Editing a nanobody against an SCP2 domain-containing protein

The target is a eukaryotic SCP2 domain-containing protein, or possibly one domain of it: MTLKNDAFPSSAAFDLISDSLSSSDAERKEAIQKGKAVLGFTLKNKEGKEDSWYIDLKDTGKVSKDVPKKVDVTLSLSDDDFGKLVSGKANAQKLFMSGKLKVKGAVTKATAVEPIFKKVQSKAKL

The starting nanobody, numbered sequentially along its chain, is: EVQLVESGGGVVQPGGSLRLSCAASGFTLSFSINYWYRQAAGIERELIASIFHDGTTKYVDSVKGRFTISRDNSENTMYLQMNSLRAEDTGLYYCASLVFGNAKNSSLFSLYWGQGTLVTVSS

Modelled complex:
Amino acid sequence: MTLKNDAFPSSAAFDLISDSLSSSDAERKEAIQKGKAVLGFTLKNKEGKEDSWYIDLKDTGKVSKDVPKKVDVTLSLSDDDFGKLVSGKANAQKLFMSGKLKVKGAVTKATAVEPIFKKVQSKAKL
Amino acid sequence: EVQLVESGGGVVQPGGSLRLSCAASGFTLSFSINYWYRQAAGIERELIASIFHDGTTKYVDSVKGRFTISRDNSENTMYLQMNSLRAEDTGLYYCASLVFGNAKNSSLFSLYWGQGTLVTVSS
């Protein structure tokens, strides 16, 4: 049910993403059709601990904490910066240039992230 | 308007050299991750080289030691120096850039492509 890890407050966004993908077969299929990638997110909290979440936009259209067989691209950043990025309040260029946002793997597939985040932004108010 | 324009393609003999250029406008290459791709007839585009904002480069094995990606920040242009060319290097070569969002650009990540420049390696 819950993907949020309380040690990483911004990880609540993964529950919102999961709810959005599961609410409509049409939206789930569209997200797969446009995404065509398995996305990984590794967050670091204020205590220096890390945790990871995965969004499969290639086959299943699901969010999971289980490590997939293949991850196309991984975004690594602090929990605080992830919250800003998801809410549309971050300057991604500044985060990238300063090393606070790391993008590893098939980095061109990172473009699949934004449509998912925009759906969360529209639903953040509940 | 964002644009990437490739040039420098042509016909060359095996063992020869070519230098491709990719001129960027509408964004700054040194704030981006930049790539060269190629596409041989009947297959998908393949990434062959990348250059990061900090100057770090990566290559696929088939071009390592023969191709060099570089960037001239004052000209906002990147290059692919291709040496020891082989028939298998024949194809359409594209530059691409992954541009990150800022205060003026609301998209987190934008992928831009050039139109391609043809390289033919034949005897």

Every structure and outcome here is a computed prediction, and none has been confirmed by experiment.

1. What happens when F52Y adds a hydroxyl to an aromatic ring in the binder's CDR2? The design ranks higher and becomes the parent sequence, on which further edits are made. F52 has no consistent contact with the target, whereas Y52 grazes target V103 and V107. Tyrosine may suit this partly exposed spot by combining a ring with a polar tip, though such light contacts do not fully explain the gain.

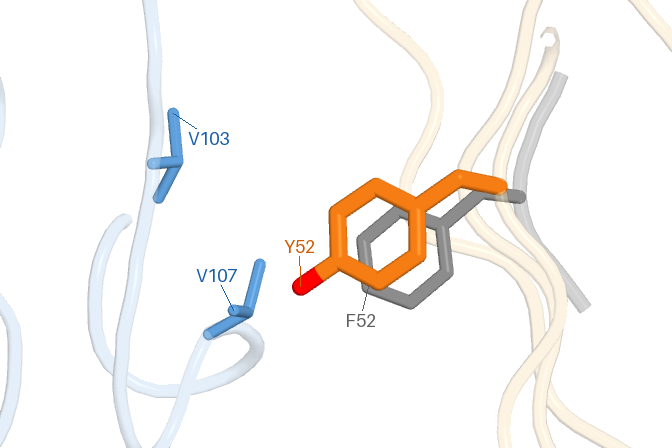
F52Y beside target V103 and V107, with the old side chain in gray, the new one in orange and target residues in blue. These views use one predicted model apiece and draw its polar contacts as dashes; the text counts only contacts that most of the models share.

2. How does F31D+T56S+N102S fare, with an edit in each CDR? It ranks far lower and is dropped. In the parent sequence, binder F31 lies against Q93 and M97 on a target helix, binder N102 also meets Q93, and binder T56 has no regular partner. The variant cannot be placed reliably on the target. Putting a charged aspartate beside a methionine is a plausible cause, but this round cannot separate the edits.

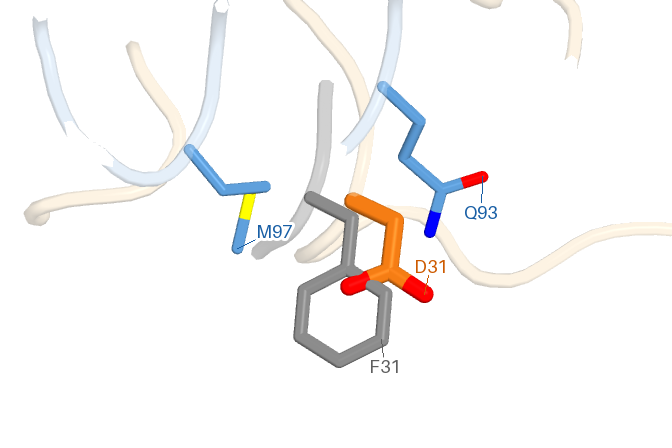
F31D with target Q93 and M97.

3. Does a long, positive side chain in CDR1, from S30K, make a difference? It is predicted to be harmful, so serine stays. Both serine and lysine only brush target M97. The lysine gains no new partner, but the contacts give no clear reason for the loss.

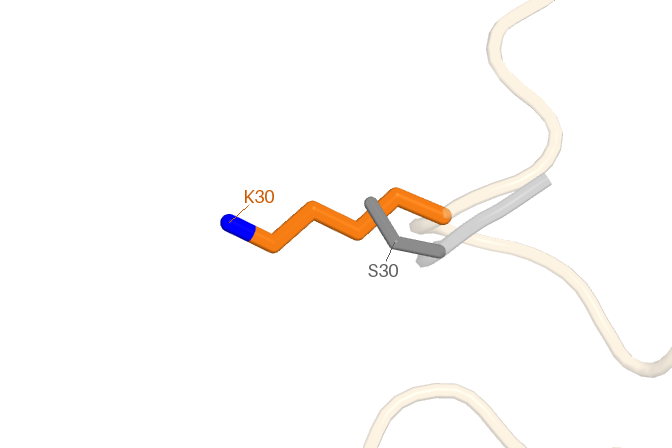
S30K, with no target residue near enough to be drawn.

4. What comes of F109L, which trades a CDR3 ring for a smaller hydrophobic group? The edit is predicted to be harmless but no improvement, and F109 is kept. Phenylalanine reaches target L75, L101, A110, T111 and V113, while leucine retains only A110 and T111. The neighboring binder residue L108 picks up target V113, which may partly compensate. Losing contacts need not mean losing rank.

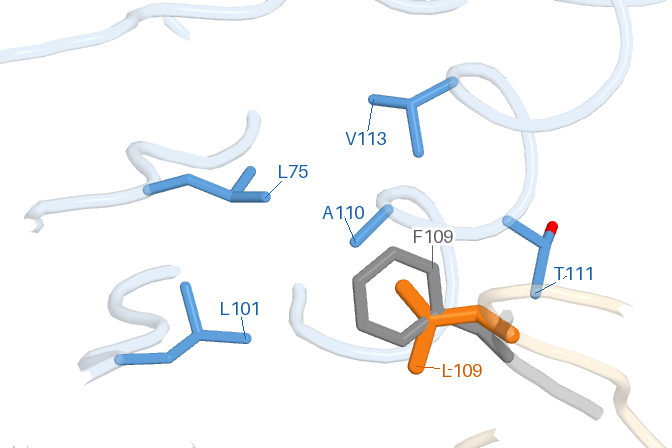
F109L among target L75, L101, A110, T111 and V113.

5. Where does F31A+L98I+L108Y land, reshaping side chains in CDR1 and CDR3? It is a poorer predicted binder and is set aside. Binder A31 keeps target M97 but loses Q93, and binder position 98 shifts from target V107 to T108. Binder Y108 preserves the leucine's contacts with target L85, E114 and F117, adding hydrogen bonds to Q121 and the L85 backbone. Meanwhile, the binder's unedited F100 loses target L101 and V103. The lost hydrophobic packing may outweigh the new hydrogen bonds.

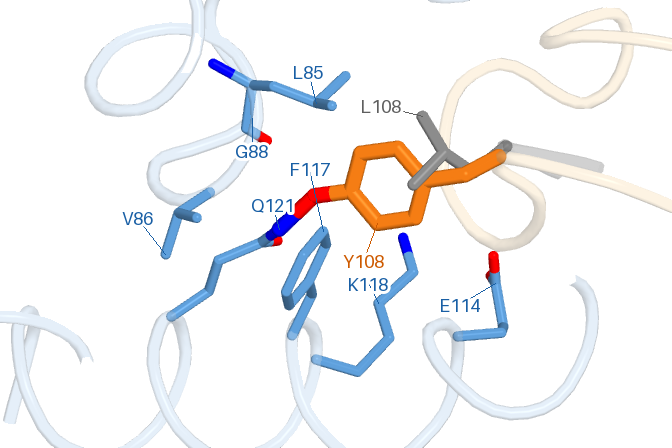
L108Y with target L85, V86, G88, E114, F117, K118 and Q121.

6. What if F31M+F109H+L111F redistributes the rings across CDR1 and CDR3? The set is predicted to destabilize the complex greatly and is discarded. With no dependable pose, only the old contacts offer clues: binder F31 meets target Q93 and M97, binder L111 meets target T108, and binder F109 occupies the largely nonpolar patch around target L75 and L101. Since leucine is tolerated at 109, histidine's polarity is a suspect, though either accompanying edit could contribute.

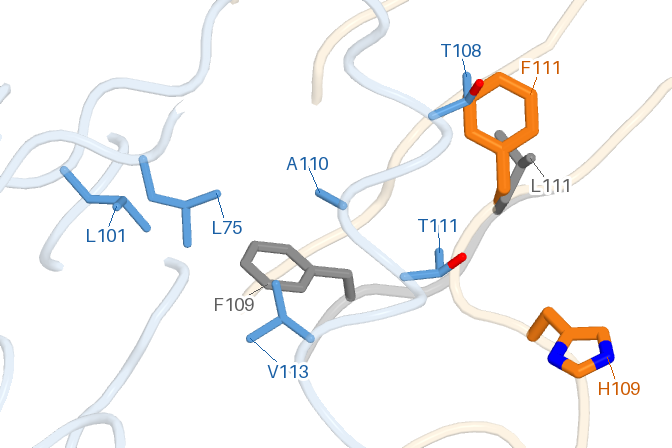
F109H and L111F laid onto the parent sequence's pose, with target L75, L101, T108, A110, T111 and V113.

7. How does the design respond to S30A+F31D+N105Y? It ranks lower, and the parent sequence stands. Before the edits, binder S30 skims target M97, binder F31 covers target Q93 and M97, and N105 in CDR3 has no lasting contact. Afterward, the binder's placement is uncertain. This also happens in round 2, which makes the shared F31D a likelier cause without isolating it.

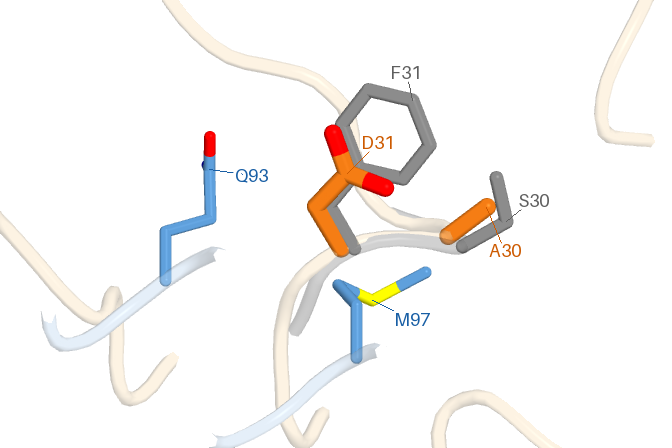
F31D and S30A with target Q93 and M97.

8. What is the effect of S32M+Y52D+H53I, spanning CDR1 and CDR2? The result is a much poorer predicted binder and is not kept. In the parent sequence, binder H53 rests against target F96 and M97, binder S32 grazes target F96, and binder Y52 lies near target V103 and V107. The variant has no trustworthy pose. A charge near the valines, added bulk at 32 or the loss of histidine's flat ring could each disturb the fit.

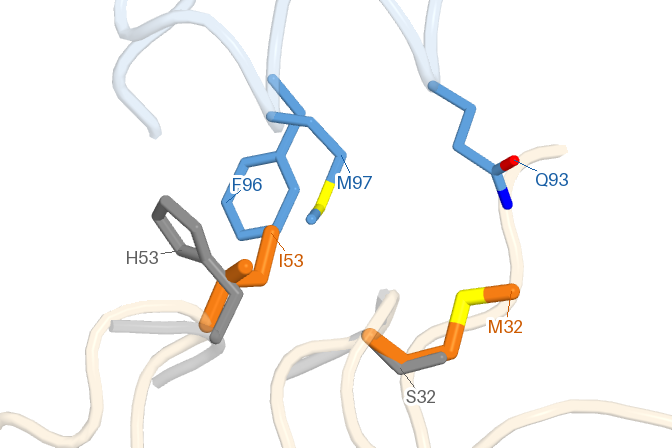
H53I and S32M laid onto the parent sequence's pose, with target Q93, F96 and M97.

9. And S32W+H53V+L111S, which enlarges one side chain and shrinks two? This combination is predicted to be very harmful, so it is left behind. No reliable arrangement with the target emerges. Tryptophan may crowd target F96, which the serine only just reaches, valine may not replace histidine against target F96 and M97, and serine offers target T108 less surface than leucine does. The individual effects remain unknown.

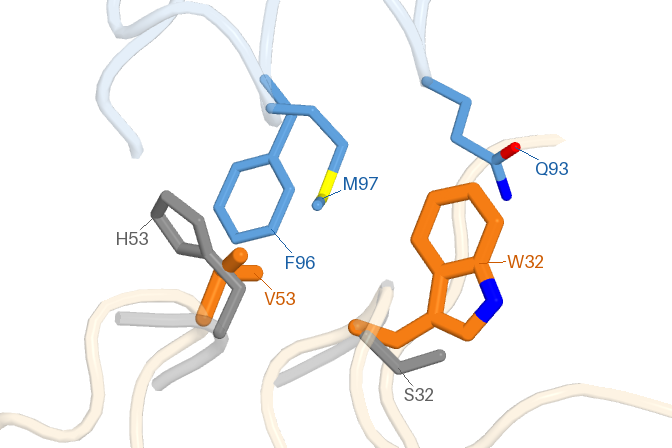
H53V and S32W laid onto the parent sequence's pose, with target Q93, F96 and M97.

10. What follows when F31N+F100Y+S107D makes CDR1 and CDR3 more polar? The design ranks far lower and is rejected, with its pose unresolved. Binder F100 ordinarily nestles among target A92, Q93, F96, L101 and V103, where a buried hydroxyl could be costly. The other edits remove the ring from target Q93 and M97 and put an acid where binder S107 skims the acidic target E114. Any of these could account for the decline.

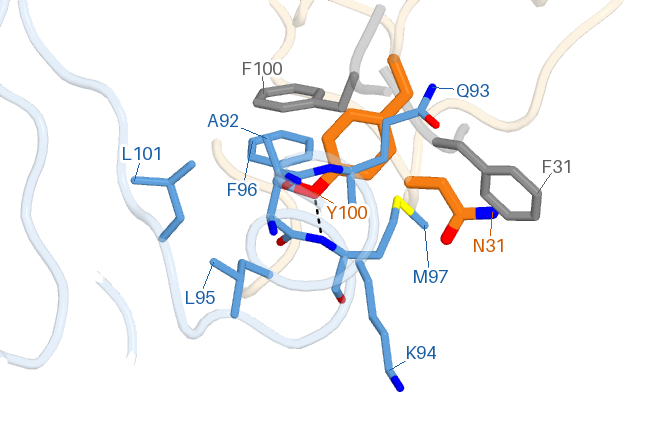
F100Y and F31N with target A92, Q93, K94, L95, F96, M97 and L101.

11. How does Y52F+N102S+A103S compare, restoring the original CDR2 ring and placing serines in CDR3? It is predicted to destabilize the complex, and Y52 stays in the parent sequence. Binder F52 gives up the light contacts with target V103 and V107. Binder S102 only grazes target N91 and Q93, where asparagine sits firmly against Q93, and binder position 103 brushes N91 either way. The result agrees with round 1, although the shorter side chain at 102 may also matter.

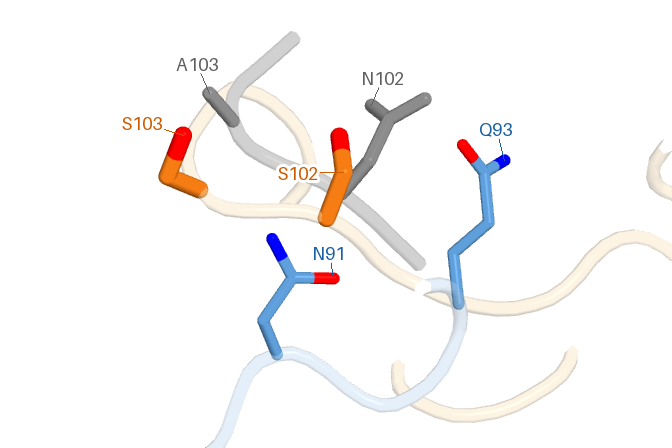
N102S and A103S with target N91 and Q93.

12. What does F31Y do on its own in CDR1? It ranks about level with the parent sequence, which retains F31. Tyrosine lies against target Q93 and M97 just as phenylalanine does. The ring seems to supply the useful surface, with the hydroxyl accommodated at no evident cost or benefit.

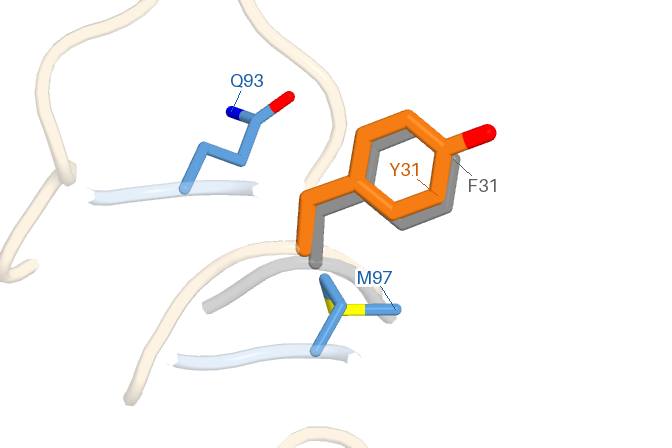
F31Y with target Q93 and M97.

13. What about H53F, exchanging one ring for another in CDR2? This lone edit is predicted to be strongly harmful, and histidine is kept. Binder H53 contacts target F96 and M97, but with phenylalanine the binder has no reliable placement. Those hydrophobic partners might seem to invite a greasier residue. Together with the isoleucine and valine variants, however, the result suggests that histidine's compact shape or polar nitrogens matter here.

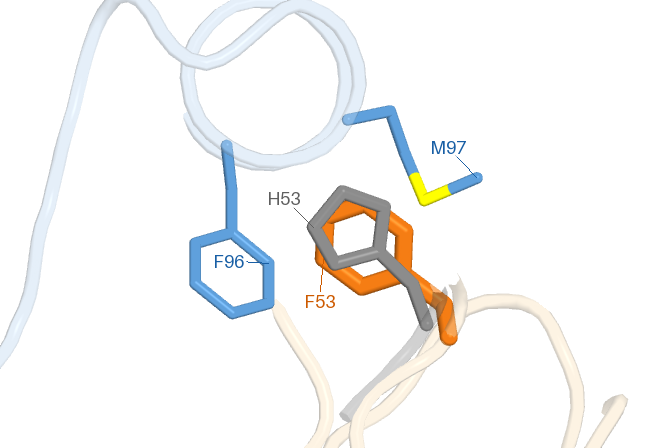
H53F with target F96 and M97.

14. Where does K58N+L98F+S107R, in CDR2 and CDR3, leave the design? It ranks far higher, and all three edits enter the parent sequence. Binder L98 reaches only target V107, whereas F98 spreads along the helix over V107, T108, A110 and T111. Binder position 58 has no persistent contact before or after, and binder R107 merely grazes target E114, as serine does. The broader packing of F98 is the likeliest explanation, though it is not tested alone, and arginine's charge may also complement the glutamate.

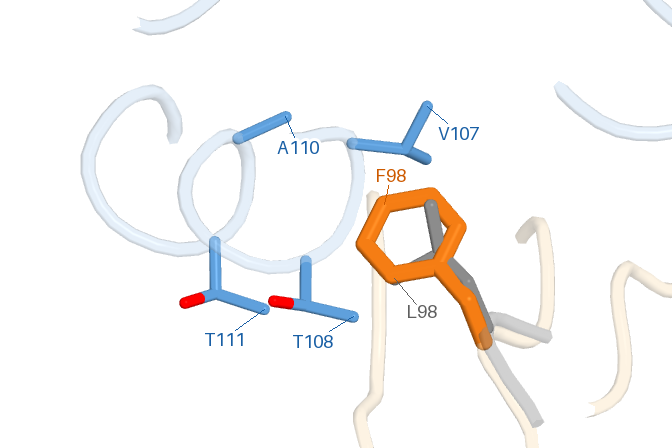
L98F with target V107, T108, A110 and T111.

15. What happens if Y52F+F98L+R107S restores three starting residues while leaving N58? The variant is a far poorer predicted binder, so the parent sequence holds. Binder L98 retreats to target V107 alone, while binder S107 still skims target E114. Binder position 52 trades a light touch on target V107 for packing against F96, and binder Y37 gains a hydrogen bond to target T108, but these do not make up the difference. N58 by itself thus appears insufficient to explain the previous gain.

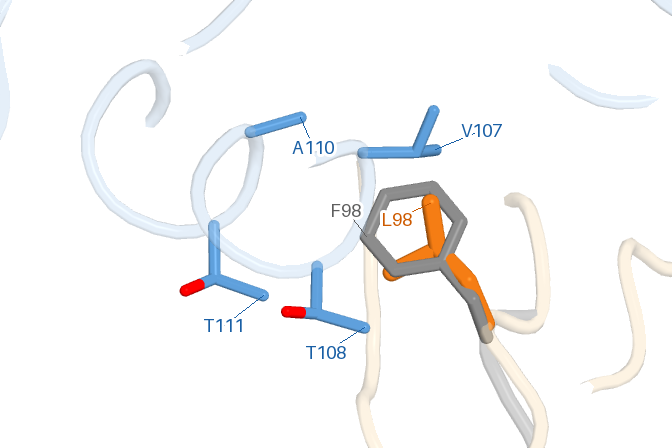
F98L with target V107, T108, A110 and T111.

16. How do the branched side chains of F31L+G101T+N102L play out? They are predicted to destabilize the complex considerably and are not adopted. Binder L31 still meets target Q93 and M97. In CDR3, however, G101 forms backbone-to-backbone hydrogen bonds with target A92 and Q93, and T101 loses them, hardly reaching A92. Binder L102 moves from target Q93 to N91. New backbone hydrogen bonds, from binder F100 to target Q93 and binder R107 to target E114, do not offset the changes. Glycine probably permits a close approach that threonine obstructs.

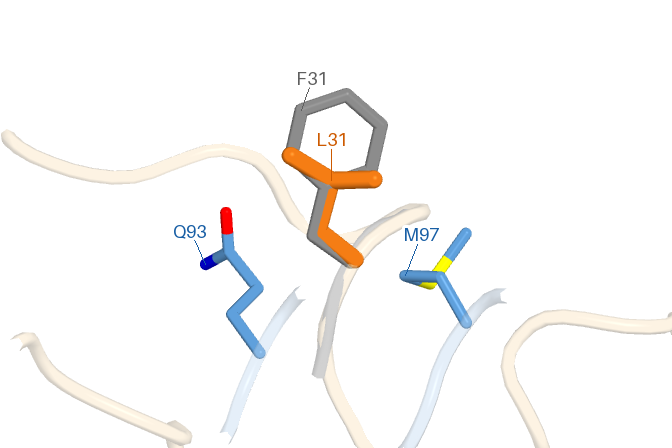
F31L with target Q93 and M97.

17. What results from L108M+S110Y+L111D, all within CDR3? The design ranks much lower and is not carried forward. Binder M108 keeps target L85 and F117 and the backbone hydrogen bond to E114, but no longer packs against E114. Binder Y110 loses serine's slight contact with target T111, and binder D111 puts a charge against target T108 in place of leucine. Elsewhere, binder I33 gains target V107 and binder Y52 hydrogen-bonds to the backbone of target V103. Looser packing or a partly buried aspartate may outweigh those additions.

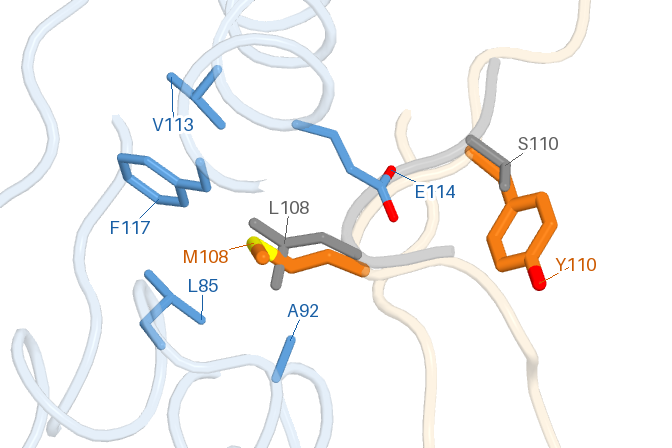
L108M and S110Y with target L85, A92, V113, E114 and F117.

The best design comes from round 14 and carries F52Y+K58N+L98F+S107R. It ranks far higher than the starting nanobody and has a confidently predicted interface.

Its sequence is: EVQLVESGGGVVQPGGSLRLSCAASGFTLSFSINYWYRQAAGIERELIASIYHDGTTNYVDSVKGRFTISRDNSENTMYLQMNSLRAEDTGLYYCASFVFGNAKNSRLFSLYWGQGTLVTVSS

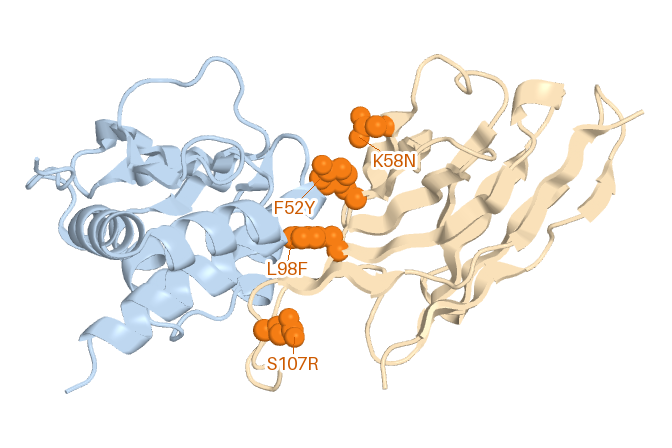
The whole final complex, with the target in pale blue, the binder in pale orange and side chains that differ from the start as orange spheres.

The predictions favor a binder that covers two helical patches on this target, largely with aromatic and other nonpolar side chains. At the patch formed by target A92, Q93, F96 and M97, they favor phenylalanine or tyrosine at binder position 31 and histidine at 53. Binder F100, G101 and N102 complete this side with a ring, backbone hydrogen bonds and an amide against target Q93, although their importance is inferred from combined edits.

Along target V107 to F117, the favored design has a broad ring at binder position 98, leucines at 108 and 111, and a hydrophobic residue at 109, where phenylalanine and leucine rank alike. Tyrosine is preferred to phenylalanine at binder position 52. The unedited binder residues I33 and Y35 add packing against target F96 and T108 respectively, while binder N58 and R107 have no separately established benefit.

The predictions argue most directly against H53F and S30K. More tentatively, they disfavor small or strongly polar replacements at binder position 31, added polarity at 100, 109 or 111, and a branched residue in place of G101. Extra hydrogen bonds do not rescue the variants that give up existing packing or the close backbone contact.